A tryptophan on a loop is the landmark of this site, which it shares with aromatic residues on neighbouring loops and a sheet bearing both greasy and acidic side chains. The site belongs to the [ribosomal protein bS18]-alanine N-acetyltransferase of Eubacterium, and the binder is a 64-residue miniprotein. All structures here are models, and every effect on binding is predicted from them rather than measured.

Target sequence: MENRDVEAVHQIEKECFALPWSKQSLSKEVDNPQSLFYIYEENKKILAYMGMYCIGYEGDITNVAVTAYERHKGIGRELLSKVLEEAETKGLTEFTLEVRESNKAAISLYESLGFKTEGVRKNFYDNPKENGLIMWKR

Starting binder: RRNVFYVTVEEFDEYMEEEFPELVKEDPEYVKELKKEIKENGQVFFKVPGEPILIKLEGGNHHI

Here is the predicted structure of the unmutated complex.
Amino acid sequence: MENRDVEAVHQIEKECFALPWSKQSLSKEVDNPQSLFYIYEENKKILAYMGMYCIGYEGDITNVAVTAYERHKGIGRELLSKVLEEAETKGLTEFTLEVRESNKAAISLYESLGFKTEGVRKNFYDNPKENGLIMWKR
Amino acid sequence: RRNVFYVTVEEFDEYMEEEFPELVKEDPEYVKELKKEIKENGQVFFKVPGEPILIKLEGGNHHI
């Protein structure tokens, strides 16, 4: 993700979330060497993005969004798969994320990439209140 | 390893005073900015000498 991508990523945020990250918050991650924020682009359109933090040899994935029209077409899986490969070349060996307990499509996607549920964090999410599953790819 | 922590918004100030007292003393405005960020984004990432810190908000605005 580059500074020129922040506007389009912010539009994806606004489409996907009731409380989008600001452009300022997104721009901060562009220049952070411990942040790995990636975009998925097709025909000069940004259709998805994701972000993680590098903490030791672990990647903590904190952001994933795909534009509504392009959901369930494999874009999220393709982006995540490529980003995990790139992170491994940078020396990351394990990955973790949280996911809403009700988000069966995302859970299935993460399982297909080798993530396994290892814990539950009660009421981790808001709007609505919901448990988060803690998943690891080891 | 545990540079990833979970707090409520109510615990945040006490957590920062207990774990990062020099930061709270030397740059309280930055700590206020970190609190604003975690409330808005569900998480905040920052560095202290020698290590990165990720704090996630229980009941936060998580985008995954």

## Position 57

Changing the binder's leucine 57 to tryptophan is predicted to be deleterious. Both side chains, on the third strand, only graze the target's Phe124, so the larger ring adds no packing. Meanwhile, the binder's Gly60 loses its backbone hydrogen bond to Phe124, suggesting that the bulk disturbs the adjoining loop.

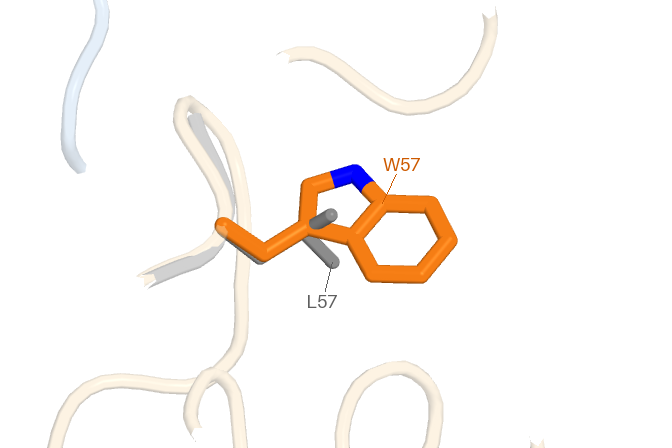
Leucine 57 to tryptophan, with the old side chain gray and the new one orange; target residues, blue in these close-ups, are too distant to appear here. Each close-up shows one of several predicted models, with close polar atoms joined by dashes; a bond that most other predictions lack is treated as absent in the text.

## Positions 43 and 64

Together, glutamine 43 to leucine and isoleucine 64 to proline are predicted to be strongly deleterious. Gln43, on the binder's second strand, had rested against the target's Trp21 and hydrogen-bonded to its Thr62. Ile64, the last residue, had nestled among the target's Ile61, Thr62, Val64 and Leu97. The variant cannot be placed reliably, and this pair alone cannot separate the blame.

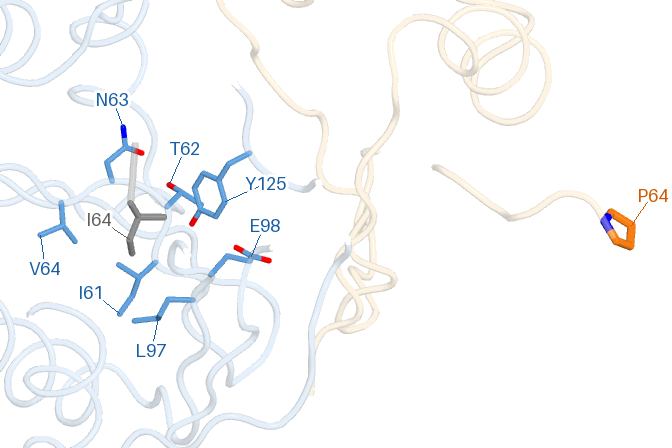
Isoleucine 64 to proline, overlaid on the earlier pose, with the target's Ile61, Thr62, Val64 and Leu97.

## Positions 37 and 59

Glutamate 37 to asparagine with glycine 59 to serine gives a variant predicted to be deleterious. The first change removes a salt bridge from the binder's third helix to the target's Lys28, though also a possible repulsion from its Glu29. The second gains hydrogen bonds to the target's Asp126 and Lys129 but gives up backbone pairing with its Phe124. Either loss could be responsible.

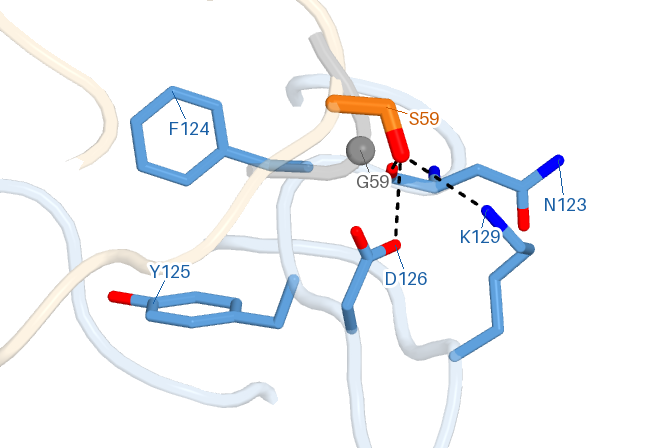
Glycine 59 to serine beside the target's Asn123, Phe124, Asp126 and Lys129.

## Position 56

Lysine 56 to serine is predicted to be severely deleterious. From the third strand, the lysine bridges the target's acidic Asp60 and Glu98 while lying against its Phe124. Serine has neither the charge nor the reach, which probably explains why the model finds no dependable binding position.

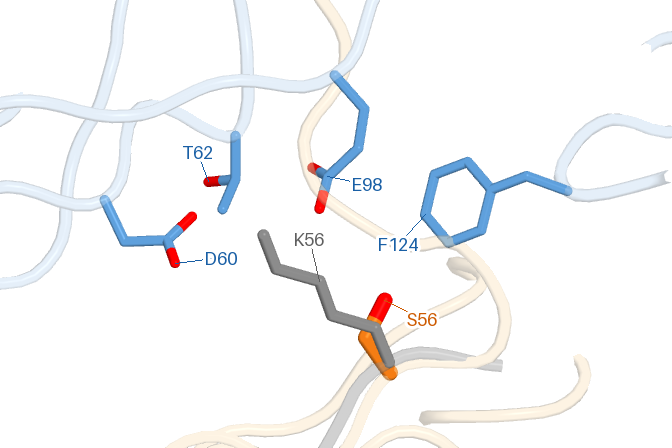
Lysine 56 to serine, overlaid on the earlier pose, with the target's Asp60, Glu98 and Phe124.

## Positions 1 and 47

A variant combining arginine 1 to isoleucine and lysine 47 to glutamine is predicted to be deleterious. The binder's first residue trades a salt bridge with the target's Glu58 for contact with its Trp136, while position 47 only brushes the target's Gln34 either way. Both changes remove positive charge, which may be unhelpful near an acidic surface.

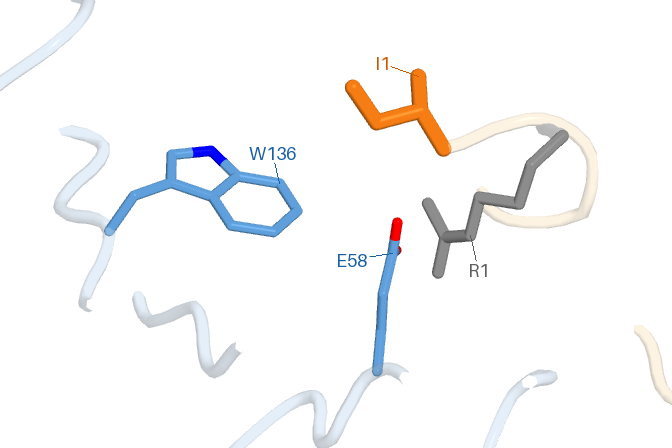
Arginine 1 to isoleucine near the target's Glu58 and Trp136, with the old binder overlaid on the new pose.

## Position 64

On its own, isoleucine 64 to histidine is predicted to be highly deleterious. Histidine keeps the backbone hydrogen bond to the target's Tyr125, still touches its Val64 and bonds to its Tyr110, but it leaves Ile61, Thr62 and Leu97. A polar ring seems a poor substitute for a branched hydrocarbon in this largely greasy pocket.

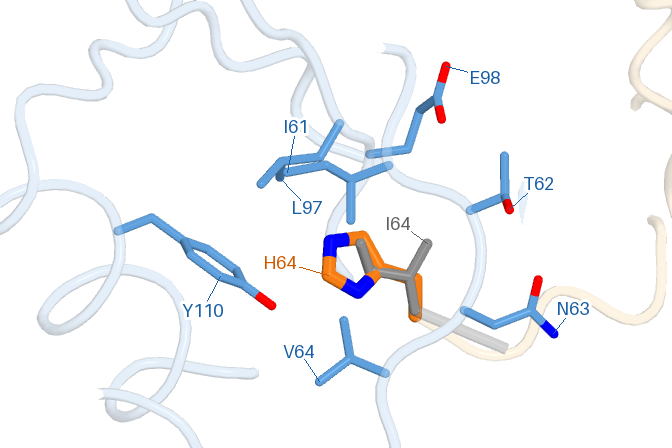
Isoleucine 64 to histidine among the target's Ile61, Thr62, Val64, Leu97 and Tyr110.

## Position 49

Proline 49 to lysine is predicted to be beneficial, and this variant becomes the best design so far. Neither residue of this loop position makes lasting contact with the target. Elsewhere, the binder's Asn41, Gln43 and Phe45 gain contacts with the target's Trp21, Asn63 and Ile55, respectively. A freer loop may let them settle, but the link is uncertain.

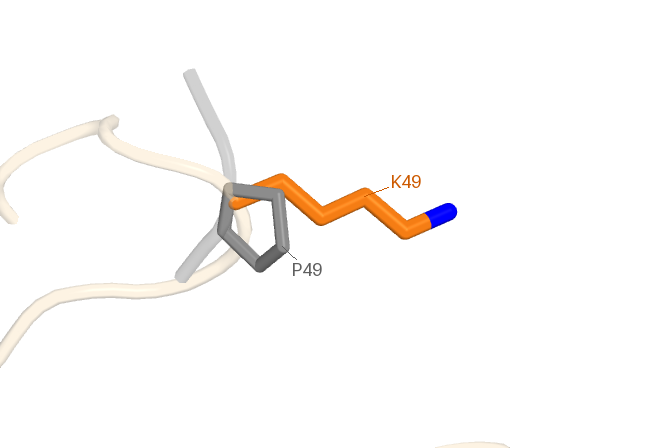
Proline 49 to lysine, with no target residue near enough to draw.

## Position 64 again

Isoleucine 64 to proline, now alone, is predicted to be strongly deleterious. Proline touches the target's Phe17 but abandons the pocket, and without a backbone NH it cannot donate a hydrogen bond. The bond to the target's Tyr125 is gone too. As with histidine, the vacated pocket is the likely cost.

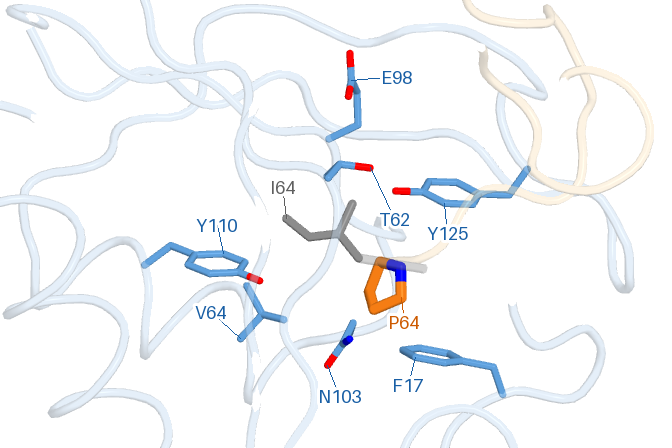
Isoleucine 64 to proline with the target's Phe17, Thr62, Val64 and Tyr125.

## Position 41

Asparagine 41 to threonine, in the third helix, is predicted to be neutral and is not kept. Threonine still leans on the target's Trp21 but loses the hydrogen bonds to that residue and Ser25. New bonds from the binder's Glu40 to the target's Ser22 may compensate.

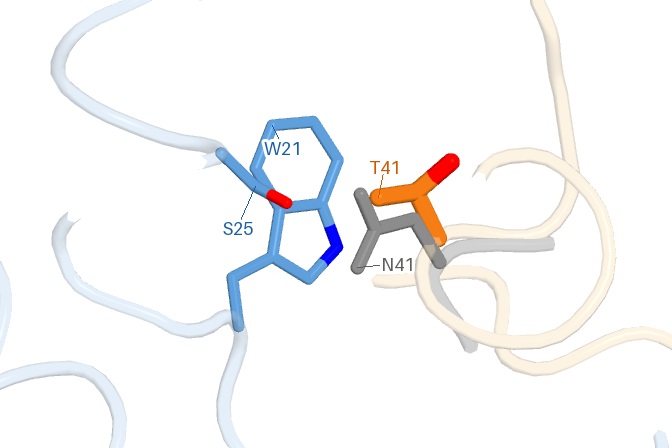
Asparagine 41 to threonine beside the target's Trp21 and Ser25.

## Positions 1 and 4

Arginine 1 to aspartate plus valine 4 to isoleucine is predicted to be deleterious. Arg1 has no stable partner in the best design so far, whereas aspartate reaches the target's Glu58 and Trp136. The binder's Ile4 also sits more snugly against the target's Ile55 and Asp60. The added contacts do not explain the result, though placing an acid near Glu58 might.

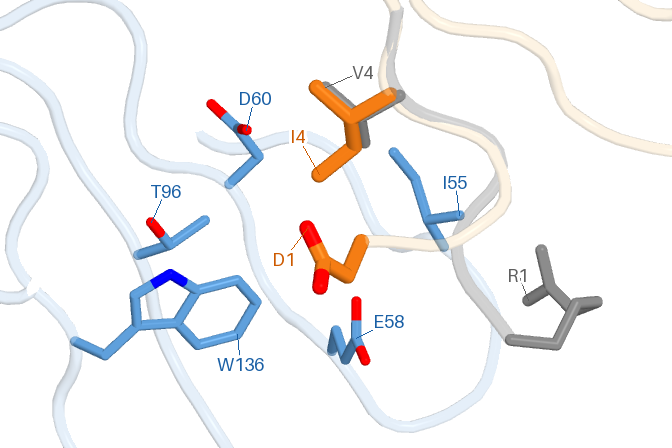
Arginine 1 to aspartate and valine 4 to isoleucine near the target's Ile55, Glu58, Asp60 and Trp136, with the old binder overlaid on the new pose.

## Positions 56 and 58

Changing both lysine 56 and glutamate 58 to threonine is predicted to be severely deleterious. No trustworthy complex emerges once the lysine's partnership with the target's Asp60 and Glu98, and the glutamate's with its Arg121, are removed. Given the serine variant, losing the lysine could be enough.

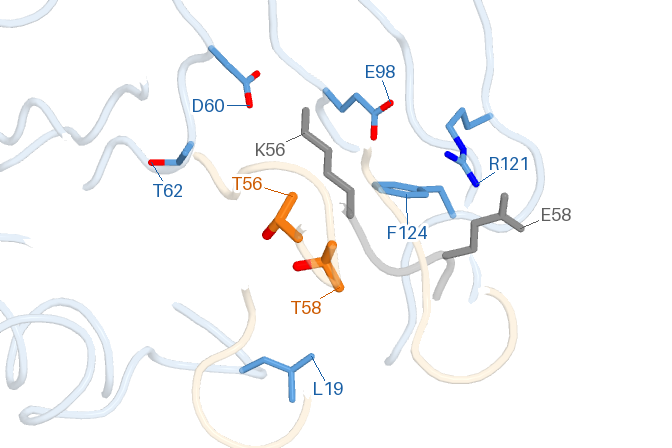
Lysine 56 and glutamate 58 to threonine, with the target's Asp60, Glu98, Arg121 and Phe124.

## Position 1

By itself, arginine 1 to valine is predicted to be deleterious. Valine just skims the target's Glu58, and the arginine had no persistent contact to lose. Every replacement so far removes the positive charge, so a loose attraction to the target's nearby acids is a plausible explanation.

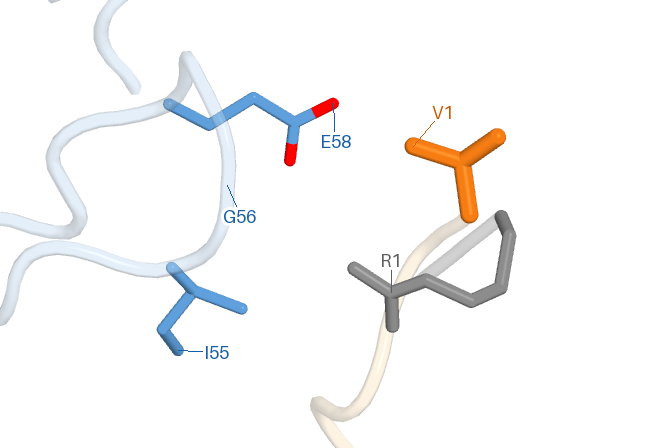
Arginine 1 to valine near the target's Ile55, Gly56 and Glu58.

## Positions 45 and 54

Phenylalanine 45 to leucine paired with leucine 54 to tyrosine is predicted to be deleterious. On the second strand, the smaller Leu45 keeps the target's Gln34 and Tyr53 but lets go of its Asn32 and Ile55. On the third, Tyr54 touches the same target residues as leucine did: Tyr53, Ile55 and Asp60. The binder's Asn41 and Gln43 lose hydrogen bonds, hinting that the sheet sits differently.

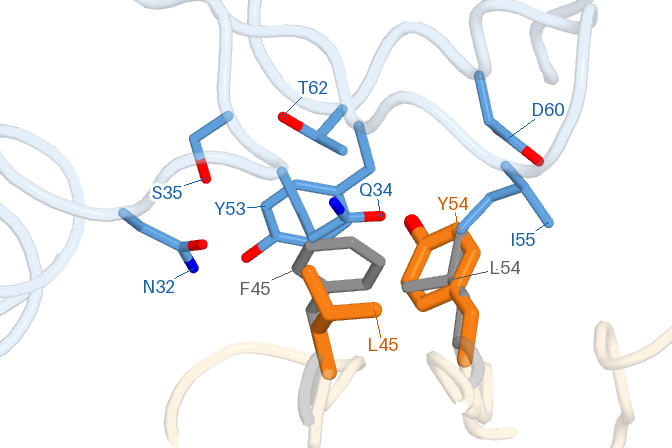
Phenylalanine 45 to leucine and leucine 54 to tyrosine, with the target's Asn32, Gln34, Tyr53, Ile55 and Asp60.

## Positions 58 and 60

Glutamate 58 to isoleucine with glycine 60 to phenylalanine is predicted to be beneficial, and both changes carry forward. Position 58 gives up its salt bridge to the target's Arg121. The binder's Phe60 keeps backbone pairing with the target's Phe124 and extends it to Asp126, while the binder's Asn61 turns from the target's Leu19 to its Arg100 and Asp126. Better pairing between the loops may outweigh the lost bridge, but neither change can be credited alone.

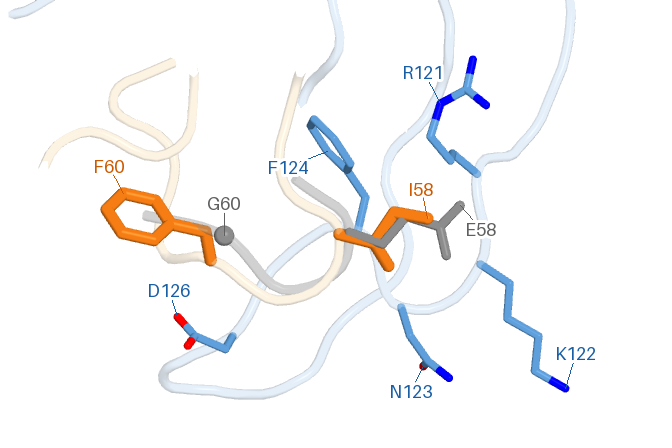
Glutamate 58 to isoleucine and glycine 60 to phenylalanine along the target's Arg121, Lys122, Asn123, Phe124 and Asp126.

## Position 45

Phenylalanine 45 to leucine, unaccompanied, is predicted to be neutral, so phenylalanine stays. Leucine again holds the target's Gln34 and Tyr53 while releasing Asn32 and Ile55. That tolerance points to tyrosine 54 as the problem in the earlier pair, although the surrounding design has since changed.

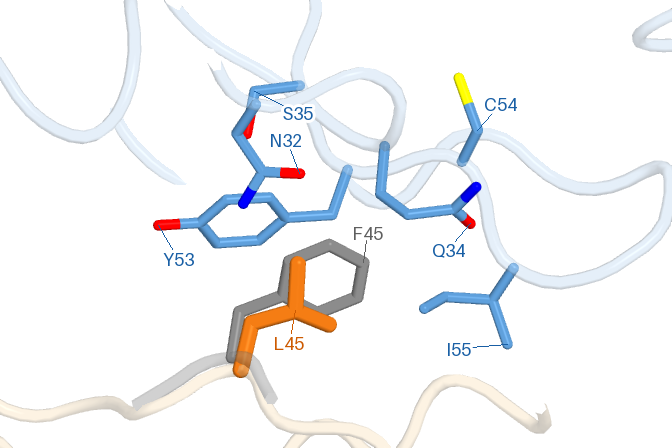
Phenylalanine 45 to leucine beside the target's Asn32, Gln34, Tyr53 and Ile55.

## Positions 2 and 43

Arginine 2 to lysine and glutamine 43 to proline are together predicted to be beneficial, giving a new best design so far. Position 2 has no regular target partner before or after. Proline stays against the target's Trp21 and Thr62 while shedding hydrogen bonds to Thr62 and Asn63, so those bonds appear dispensable. Its compact ring may suit the tryptophan, but the contacts do not establish which change helps.

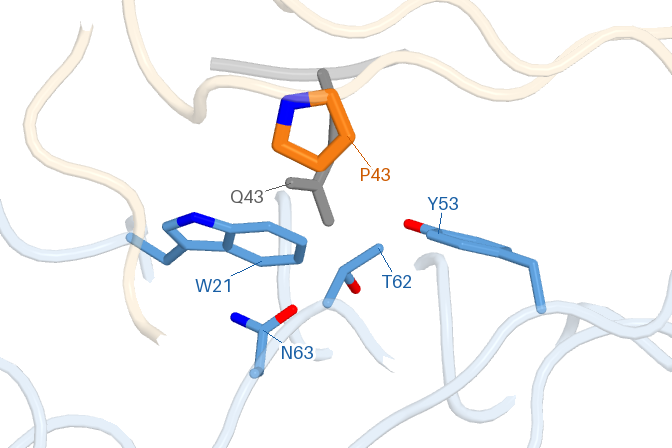
Glutamine 43 to proline with the target's Trp21, Tyr53, Thr62 and Asn63.

## Positions 43 and 54

Proline 43 to methionine with leucine 54 to histidine is predicted to be strongly deleterious. Methionine meets the same target residues as proline, while histidine stays by the target's Tyr53 and exchanges packing against its Asp60 for a hydrogen bond. Like tyrosine, histidine may fit poorly in leucine's place, though methionine could share the blame.

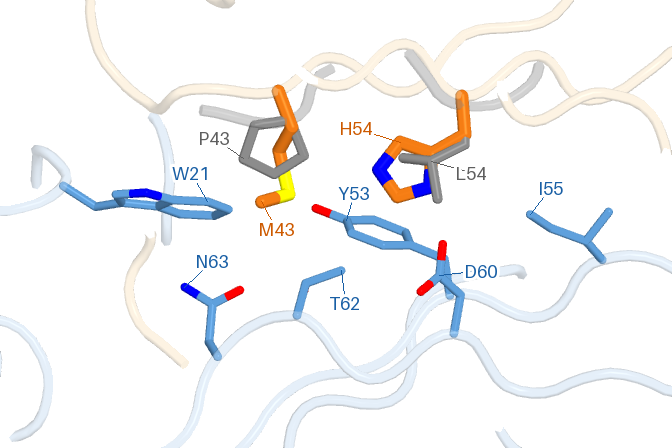
Proline 43 to methionine and leucine 54 to histidine among the target's Trp21, Tyr53, Asp60 and Thr62.

## What the predictions favor

The best design overall carries Lys2, Pro43, Lys49, Ile58 and Phe60, and is predicted to bind far better than the start, with a confidently modelled interface.

Final binder: RKNVFYVTVEEFDEYMEEEFPELVKEDPEYVKELKKEIKENGPVFFKVKGEPILIKLIGFNHHI

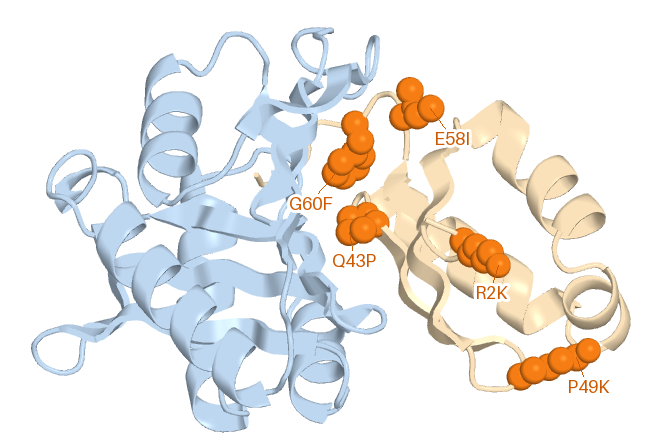
The final complex, with the target pale blue, the binder pale orange and the changed side chains as orange spheres.

The predictions most clearly favor a long, positive side chain at binder position 56, reaching the target's Asp60 and Glu98, and a branched hydrophobic one at 64, filling the pocket by its Ile61, Val64 and Leu97. They also favor arginine at 1, leucine at 54, and a loop at 59 to 61 that pairs its backbone with the target's Asn123, Phe124 and Asp126. Positions 41 and 45 tolerate threonine and leucine, and proline at 43 sits well against the target's Trp21.

The changes to avoid are a short side chain at 56, histidine or proline at 64, tryptophan at 57, loss of the positive charge at 1 and, less certainly, an aromatic ring at 54. In these models, an extra hydrogen bond is no sure gain when it costs a well-fitting side chain.